The target was a DUF3783 domain-containing protein from Lachnospiraceae.

Target sequence: MEKILLFHGDTETERKVRNVANRLKMNMTSMSDPDPDSLLEDLAQGREVSQDVSANPEASLLLFCGLREKRLDKLLFELRREEVTVEYKAILTPVNRTWTLRHLCLEMQREKAAISRKS

Starting nanobody, numbered sequentially along the chain: EVQLVESGGGLVQAGGSLGLSCSASGLIYRRYLMGWYRQAPGKQREFVARIESDGSSEYADTVKGRFTISRDNAKNTVYLQMNSLKPEDTAVYYCSSLSVSIFRYWGQGTLVTVSS

A model of the two together, with the target as the first chain:
């Protein structure tokens, strides 16, 4: 099932992402205060409830589930056209589905830092 | 650091076969999608084949039935078996990987020349 999860989005970002999801007929869930120690597969299945935000702010994140490459390309195009702005975008995979959200965010920070270095 | 290294290119007669491989480093737990693209002289780079981490594969219409993509997740390697080659298959073939953070990596390419 094609699904989009938005973590730590503000109201405007949620509205824009929902517009895109509706246009592409994808399921969408928004979680303002997800437990960062939740497994990604549990969050994708909706088995976790929002909890109180920790003292440290979390970056906004879109997690894409169940998309083949052409559907992902369409989604990325529409998000750009709708001017959606989030800190991170990621794909749920068989490898990372058992990661915590915290772990995913750390890995994305590491990859972003490595990419911004000169090749 | 992410590196993609292609091998297996060369000269082959029309109707022949050739196998390409692509080894990836630094991406074992970040790999989502691996695939092959090609660029013939004077043409835009075009999609050839891709394979997801679960083994699901897709092919361009121009190669369907002749090319087979496979992967070895333990070795972080993707393969492209090319059969019934035609002169229009002549191109530089590029390995590609799309990471979980939606960043696309490219190899340097390997030349495949199919003579008539």
């Amino acid at each position: 099932m094609e699904k989009i999860l938005l973590f730590h989005g503000d109201t405007e970002t949620e509205r824009k992402v929902r517009n895109v999801a509706n246009r592409l007929k994808m399921n969408m869930t928004s979680m303002s205060d997800p437990d960062p120690d939740s497994l990604l597969e549990d969050l994708a299945q909706g088995r976790e409830v929002s909890q109180d935000v920790s003292a440290n702010p979390e970056a906004s994140l879109l997690l894409f589930c169940g998309l083949r490459e052409k559907r992902l390309d369409k989604l990325l195009f529409e998000l750009r056209r709708e001017e959606v702005t989030v800190e991170y975008k990621a794909i749920l995979t068989p490898v990372n589905r058992t990661w915590t959200l915290r772990h995913l965010c750390l890995e994305m920070q590491r990859e972003k830092a490595a990419i911004s270095r000169k090749s | 650091e992410v590196q993609l290294v292609e091998s297996g290119g060369g000269l082959v007669q029309a109707g022949g076969s050739l196998g390409l491989s692509c080894s990836a480093s630094g991406l074992i737990y970040r790999r989502y999608l691996m695939g092959w693209y090609r660029q013939a002289p004077g043409k835009q780079r075009e999609f050839v084949a891709r394979i997801e981490s679960d083994g699901s594969s897709e092919y361009a219409d121009t190669v369907k039935g002749r090319f087979t993509i496979s992967r070895d997740n333990a070795k972080n390697t993707v393969y492209l078996q090319m059969n019934s080659l035609k002169p229009e298959d002549t191109a530089v073939y590029y390995c590609s990987s799309l990471s979980v953070s939606i960043f696309r990596y490219w190899g340097q390419g390997t030349l495949v020349t199919v003579s008539s």

Every structure and every change in binding described here was predicted by computation, and none was measured.

## Step 1: Phe103 in CDR3

With aspartate in place of the binder's Phe103, predicted affinity fell. The substitution exchanged an aromatic ring for a short acidic side chain, but neither design had a reliable placement on the target, so no contact could be held responsible. The starting nanobody remained the incumbent.

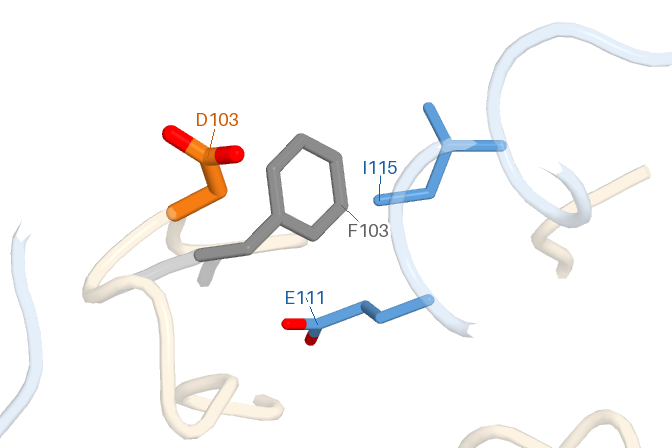
Aspartate in place of Phe103 beside the target's Glu111 and Ile115, with the old side chain gray, the new one orange and target residues blue. Throughout, dashed lines are the polar contacts of just the one model drawn; the description keeps to bonds found in a majority of the models.

## Step 2: Arg104 in CDR3

Aspartate in place of the binder's Arg104 came out behind in the prediction and was dropped. The charge was reversed, but with the binding arrangement uncertain before and after, the loss had no structural explanation.

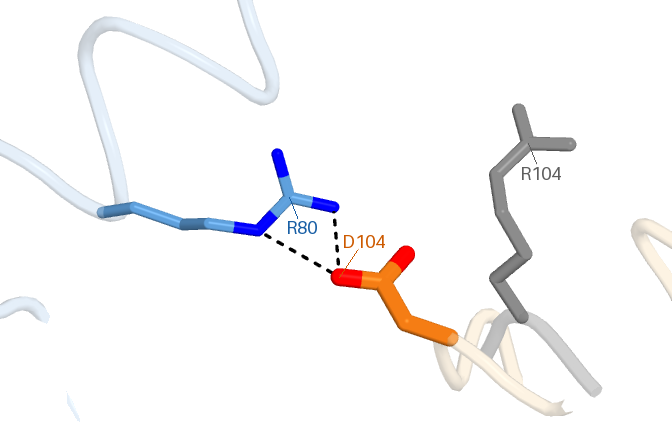
Aspartate in place of Arg104 with the target's Arg80, the old binder overlaid on the new pose.

## Step 3: Val100 in CDR3

Arginine in place of the binder's Val100 lowered predicted affinity. A compact hydrophobic residue had become long and positively charged, and the nanobody still lacked a dependable pose. Valine was retained.

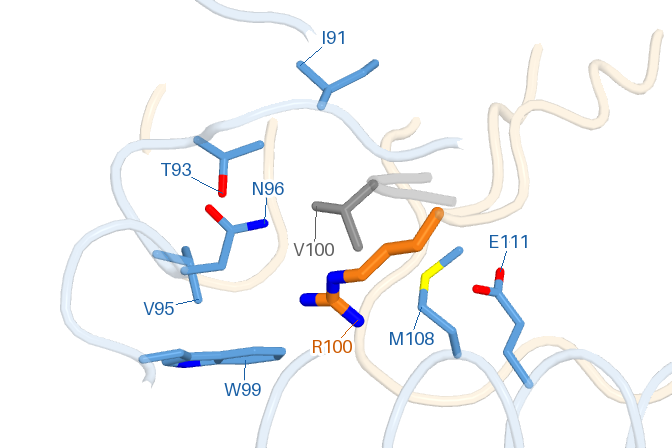
Arginine in place of Val100 among target residues including Ile91, Trp99, Met108 and Glu111.

## Step 4: Ser101 in CDR3

Predicted affinity fell with aspartate in place of the binder's Ser101. As neither version was docked with confidence, the added negative charge could not be tied to a particular clash, and the incumbent stood.

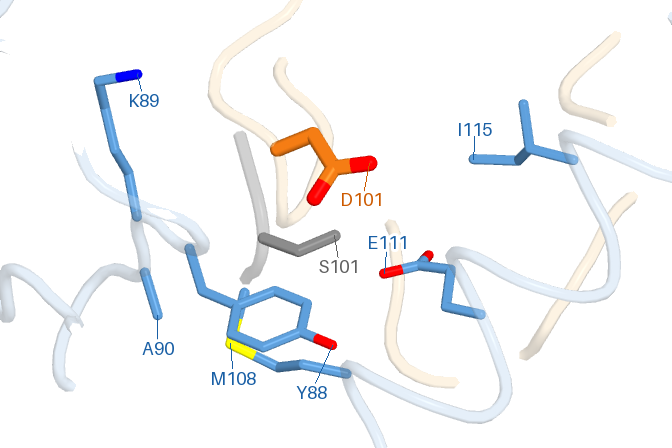
Aspartate in place of Ser101 near target residues including Ala90, Met108 and Glu111.

## Step 5: Ser53 in CDR2

Threonine in place of the binder's Ser53 left predicted affinity about level. It preserved the hydroxyl and added a methyl group, a modest change that did not resolve the pose and was not adopted.

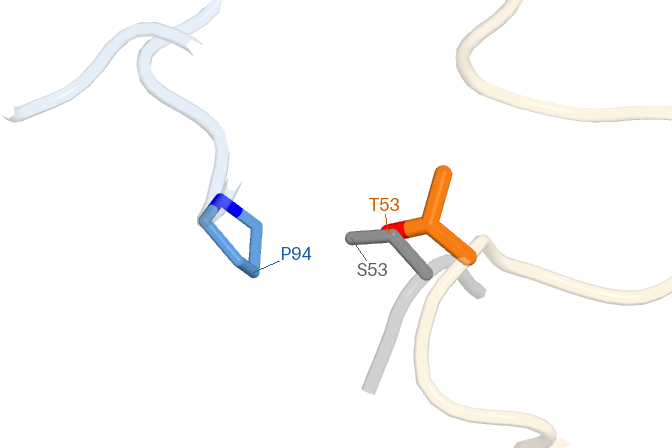
Threonine in place of Ser53 with the target's Pro94.

## Step 6: Tyr32 in CDR1

With arginine in place of the binder's Tyr32, the design came out behind in the prediction. A flexible, charged side chain had replaced a ring, but there were still no trustworthy contacts to compare. Tyrosine stayed.

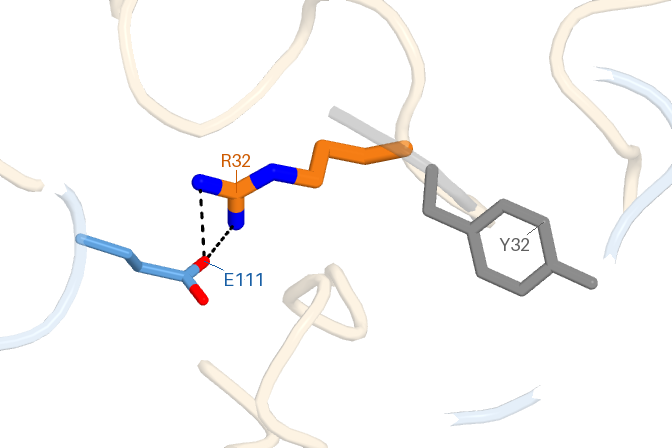
Arginine in place of Tyr32 with the target's Glu111, the old binder overlaid on the new pose.

## Step 7: Tyr29 in CDR1

Alanine in place of the binder's Tyr29 made little difference to predicted affinity. Removing the ring left the placement as uncertain as before, and the substitution was set aside.

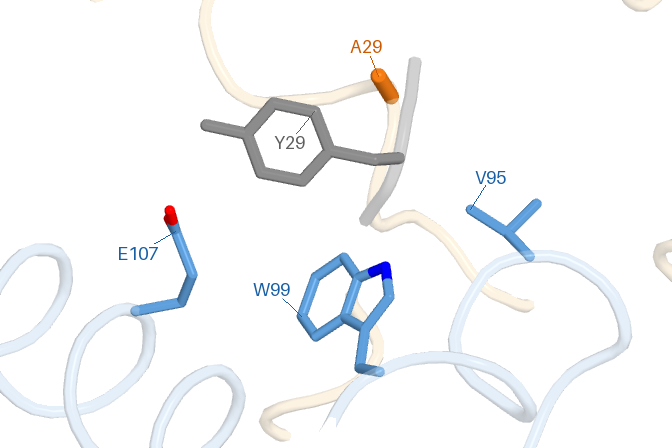
Alanine in place of Tyr29 near the target's Val95, Trp99 and Glu107.

## Step 8: Arg50 in CDR2

Tryptophan in place of the binder's Arg50 came out roughly even in the prediction, and arginine was kept. Since neither design had a settled interface, the tie said little about which chemistry this position would need in a defined complex.

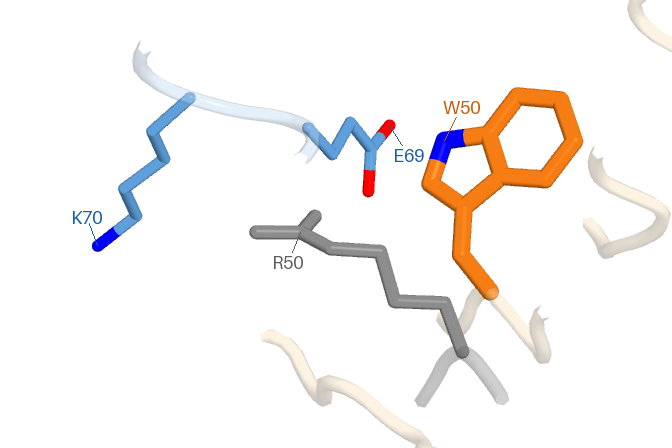
Tryptophan in place of Arg50 beside the target's Glu69 and Lys70.

## Step 9: Tyr29 in CDR1

With leucine in place of the binder's Tyr29, predicted affinity rose sharply, and the variant became the incumbent. The nanobody now took up a definable pose, yet Leu29 made no consistent contact with the target, so direct interactions did not explain the gain. Alanine had not helped, which argued against simple removal of the ring as the cause. A medium-sized aliphatic side chain may instead have supported a useful conformation of CDR1.

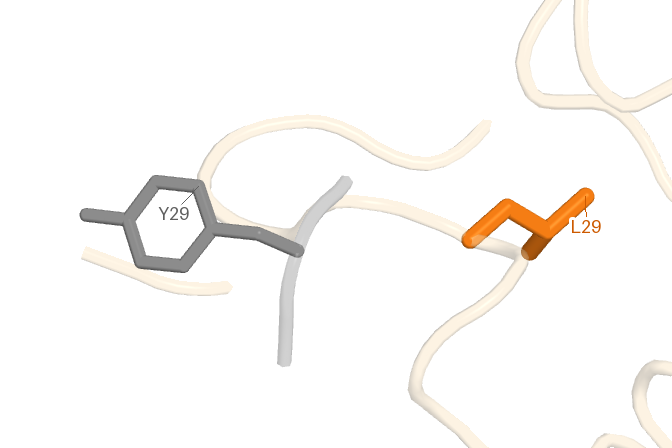
Leucine in place of Tyr29, with the old binder overlaid on the new pose and no target residue near enough to draw.

## Step 10: Glu52 in CDR2

Tyrosine in place of the binder's Glu52 came out ahead in the prediction and was carried forward with Leu29. The glutamate had rested against the target's Pro94, whereas the tyrosine lay against the target's Arg68 and hydrogen-bonded to the backbone of Glu69 at the start of a helix.

The pose moved as well. The binder's framework residues Tyr37 and Phe47 lost hold of the target's Glu69, and its Leu33 came to lie there instead. The binder's Tyr32 gained a hydrogen bond to the backbone of the target's Leu67 and packed against Ile91. The benefit probably reflected both this repositioning and tyrosine's combination of a broad ring with a hydrogen-bonding tip.

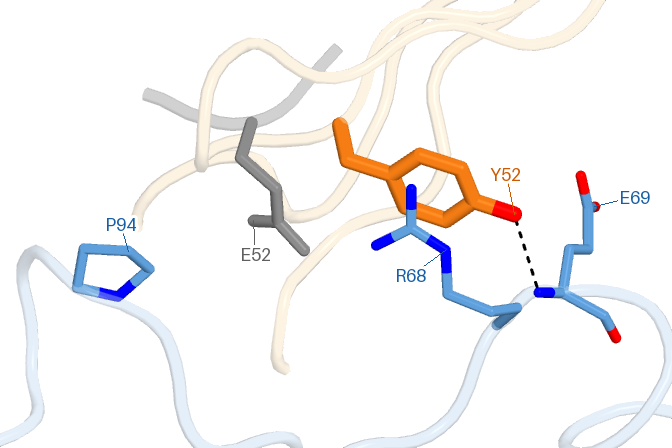
Tyrosine in place of Glu52 with the target's Arg68, Glu69 and Pro94.

## Step 11: Ser101 in CDR3

Predicted affinity rose with phenylalanine in place of the binder's Ser101, giving a new incumbent. The serine had hydrogen-bonded to the target's Glu111. The phenylalanine instead nestled against the target's Trp99 and the helical residues Leu104, Glu107, Met108 and Glu111. Covering this partly hydrophobic patch apparently outweighed the lost bond, and the acidic neighbours would also fit the setback with aspartate in step 4, although that variant had no reliable pose.

The nanobody shifted again. Its Arg50 left a salt bridge with the target's Glu69 to engage Asp73, and its Tyr32 lost the bond to the target's Leu67. The binder's Leu33 gained a backbone hydrogen bond to Glu69 and packing against Asp73.

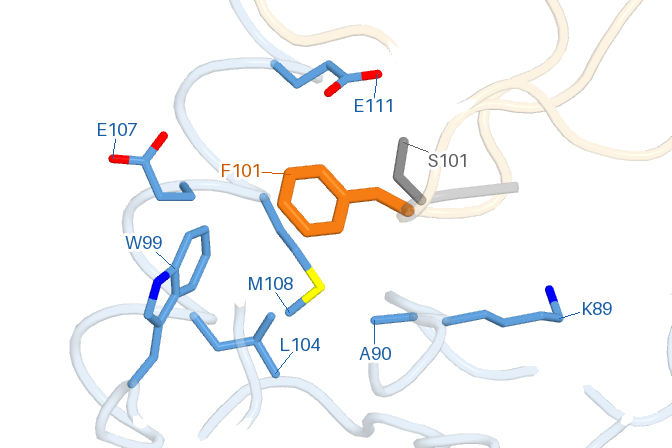
Phenylalanine in place of Ser101 among target residues including Trp99, Leu104, Glu107, Met108 and Glu111.

## Step 12: Arg50 in CDR2

Lysine in place of the binder's Arg50 left predicted affinity essentially unchanged. Like arginine, it lay against the target's Asp73 and formed a salt bridge with it, suggesting that either long, positive side chain could serve. The incumbent kept its arginine.

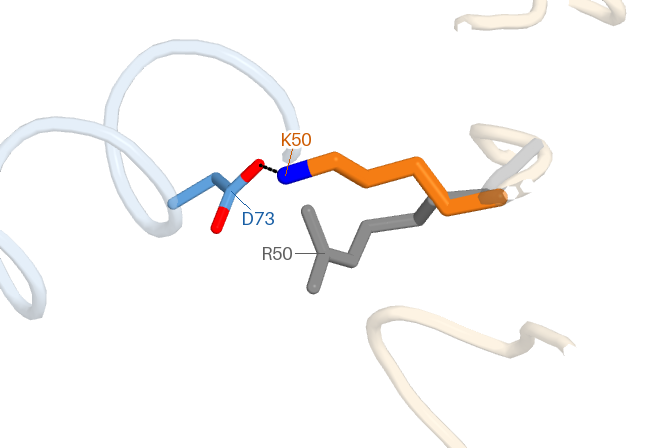
Lysine in place of Arg50 with the target's Asp73.

## Step 13: Leu33 in CDR1

Methionine in place of the binder's Leu33 came out behind in the prediction and was discarded. Leucine had packed against the target's Glu69 and Asp73 while its backbone hydrogen-bonded to Glu69, but methionine only grazed Glu69. In the altered pose, the binder's Arg50 lost its salt bridge to Asp73 and its Tyr32 came away from the target's Leu72.

New salt bridges from the binder's Arg30 to the target's Glu107 and Glu111, and a restored bond from Tyr32 to the target's Leu67 backbone, did not compensate. Leucine's branched shape seemed to seat the nanobody against the helix better than a flexible, unbranched chain.

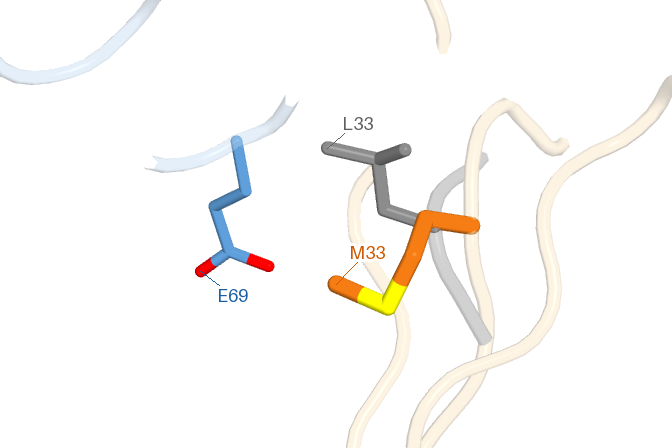
Methionine in place of Leu33 with the target's Glu69, the old binder overlaid on the new pose.

## Step 14: Arg50 in CDR2

With glutamine in place of the binder's Arg50, predicted affinity fell steeply, so arginine stayed. Glutamine still reached the target's Asp73, but a neutral hydrogen bond replaced the salt bridge and the packing. An added contact between the binder's Phe101 and the target's Ala90 did not offset this. Together with the tolerance of lysine, the result pointed to positive charge as the important property in this pose. The indifference to tryptophan in step 8 had come before any such pose was established.

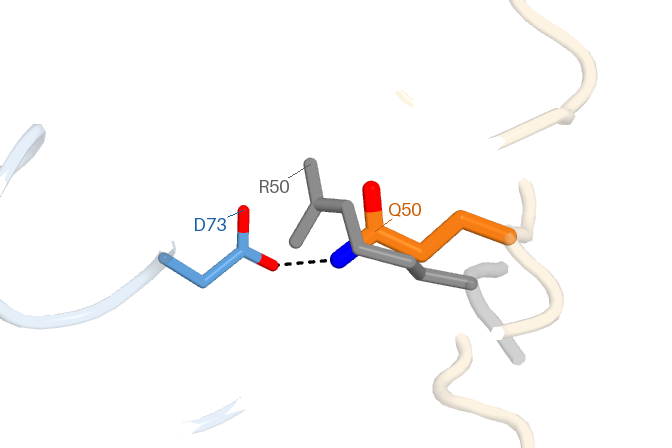
Glutamine in place of Arg50 with the target's Asp73.

## Step 15: Tyr32 in CDR1

Methionine in place of the binder's Tyr32 reduced predicted affinity and was not kept. Both side chains packed against the target's Leu72 and Ile91, so their own contacts did not account for the difference. The binder's Val100, however, lost its packing against Ile91. The rigid ring may have helped to hold CDR3 against the target, a role that the flexible arginine of step 6 would also have filled poorly.

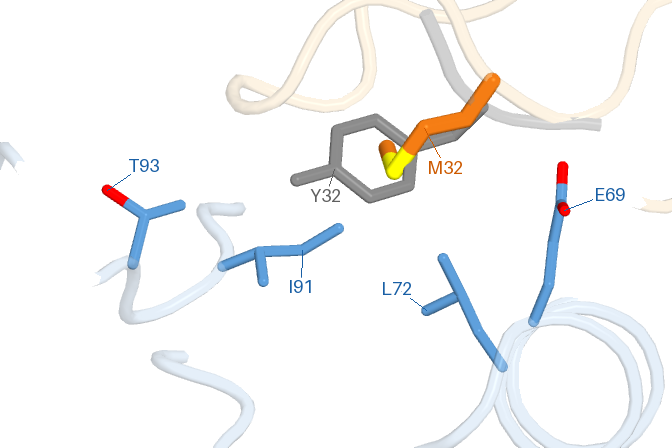
Methionine in place of Tyr32 among the target's Glu69, Leu72, Ile91 and Thr93.

## Step 16: Tyr52 in CDR2

Asparagine in place of the binder's Tyr52 came out far behind in the prediction, and tyrosine was retained. In the incumbent, the ring lay across the target's Glu69, Lys70 and Asp73, and the residue hydrogen-bonded to Asp73. The shorter asparagine made no lasting contact.

As the pose changed, the binder's Tyr32 lost the target's Leu72, and its Leu33 lost both the bond to Glu69 and the packing on Asp73. The binder's Glu58 also came close to the like-charged Glu69. New packing of its Arg50 on Glu69 and Phe101 on the target's Ala90 was no remedy. With both glutamate and asparagine faring worse, the large ring appeared to anchor this side of the interface.

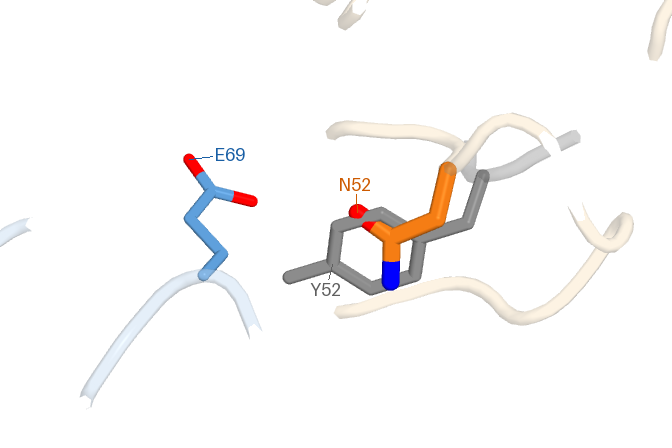
Asparagine in place of Tyr52 with the target's Glu69, the old binder overlaid on the new pose.

## Step 17: Ser99 in CDR3

Predicted affinity fell heavily with phenylalanine in place of the binder's Ser99, and the substitution was rejected. Serine had hydrogen-bonded to the target's Glu111, whereas the variant could no longer be placed reliably at all. The ring could not supply that bond and may have been too bulky for the space. The exchange that had helped at position 101 thus did not transfer to a site two residues away.

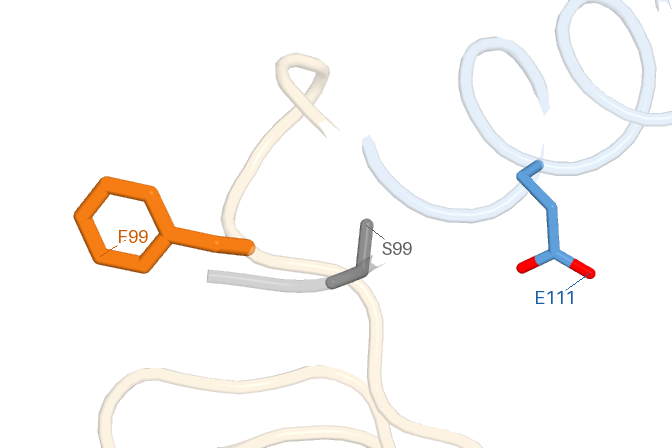
Phenylalanine in place of Ser99 with the target's Glu111.

## The resulting design and the target's preferences

The best design was the incumbent from step 11, with leucine in place of Tyr29, tyrosine in place of Glu52 and phenylalanine in place of Ser101. It came out far ahead of the starting nanobody in the prediction, with a confidently modelled interface.

Final sequence: EVQLVESGGGLVQAGGSLGLSCSASGLILRRYLMGWYRQAPGKQREFVARIYSDGSSEYADTVKGRFTISRDNAKNTVYLQMNSLKPEDTAVYYCSSLSVFIFRYWGQGTLVTVSS

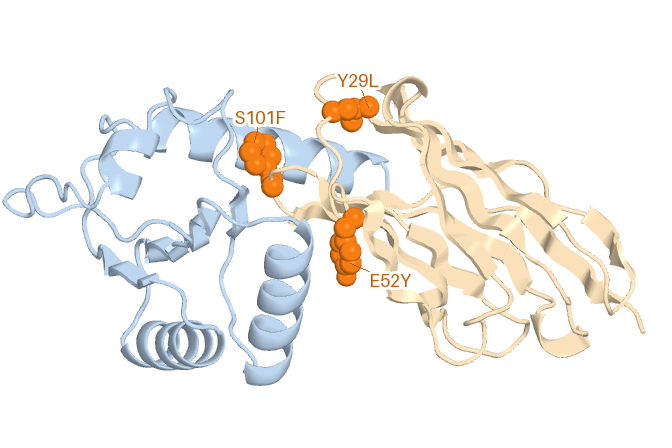
The whole final complex, with the target pale blue, the binder pale orange and the side chains that differ from the start as orange spheres.

Along the target helix bearing Glu69, Lys70, Leu72 and Asp73, the predictions favored a tyrosine at binder position 52, a positive side chain at 50 to pair with Asp73, and a branched leucine at 33. They also favored tyrosine at 32, against the target's Leu72 and Ile91. The binder's Ser53 added hydrogen bonds to Glu69.

On the adjoining strands and helix, the predictions favored a largely hydrophobic CDR3, notably an aromatic ring at 101 against the target's Trp99, Leu104 and Met108. The binder's Val100 packed on the target's Ile91 and paired with it backbone to backbone. Its Ile102 met the target's Phe64, Leu76, Lys89 and Ile91, while its Phe103 covered Tyr88, Glu111, Lys112 and Ile115, although these roles were not tested by substitution in the final pose. The binder's Ser99 and Tyr105 supplied hydrogen bonds to the target's Glu111. Leucine was favored at binder position 29 despite making no steady contact when introduced.

The predictions disfavored glutamine at binder position 50, a smaller polar or acidic residue at 52, methionine at 32 or 33, and a bulky ring at 99. On weaker evidence, from designs without a settled pose, they also argued against aspartate at 101, 103 or 104 and arginine at 32 or 100.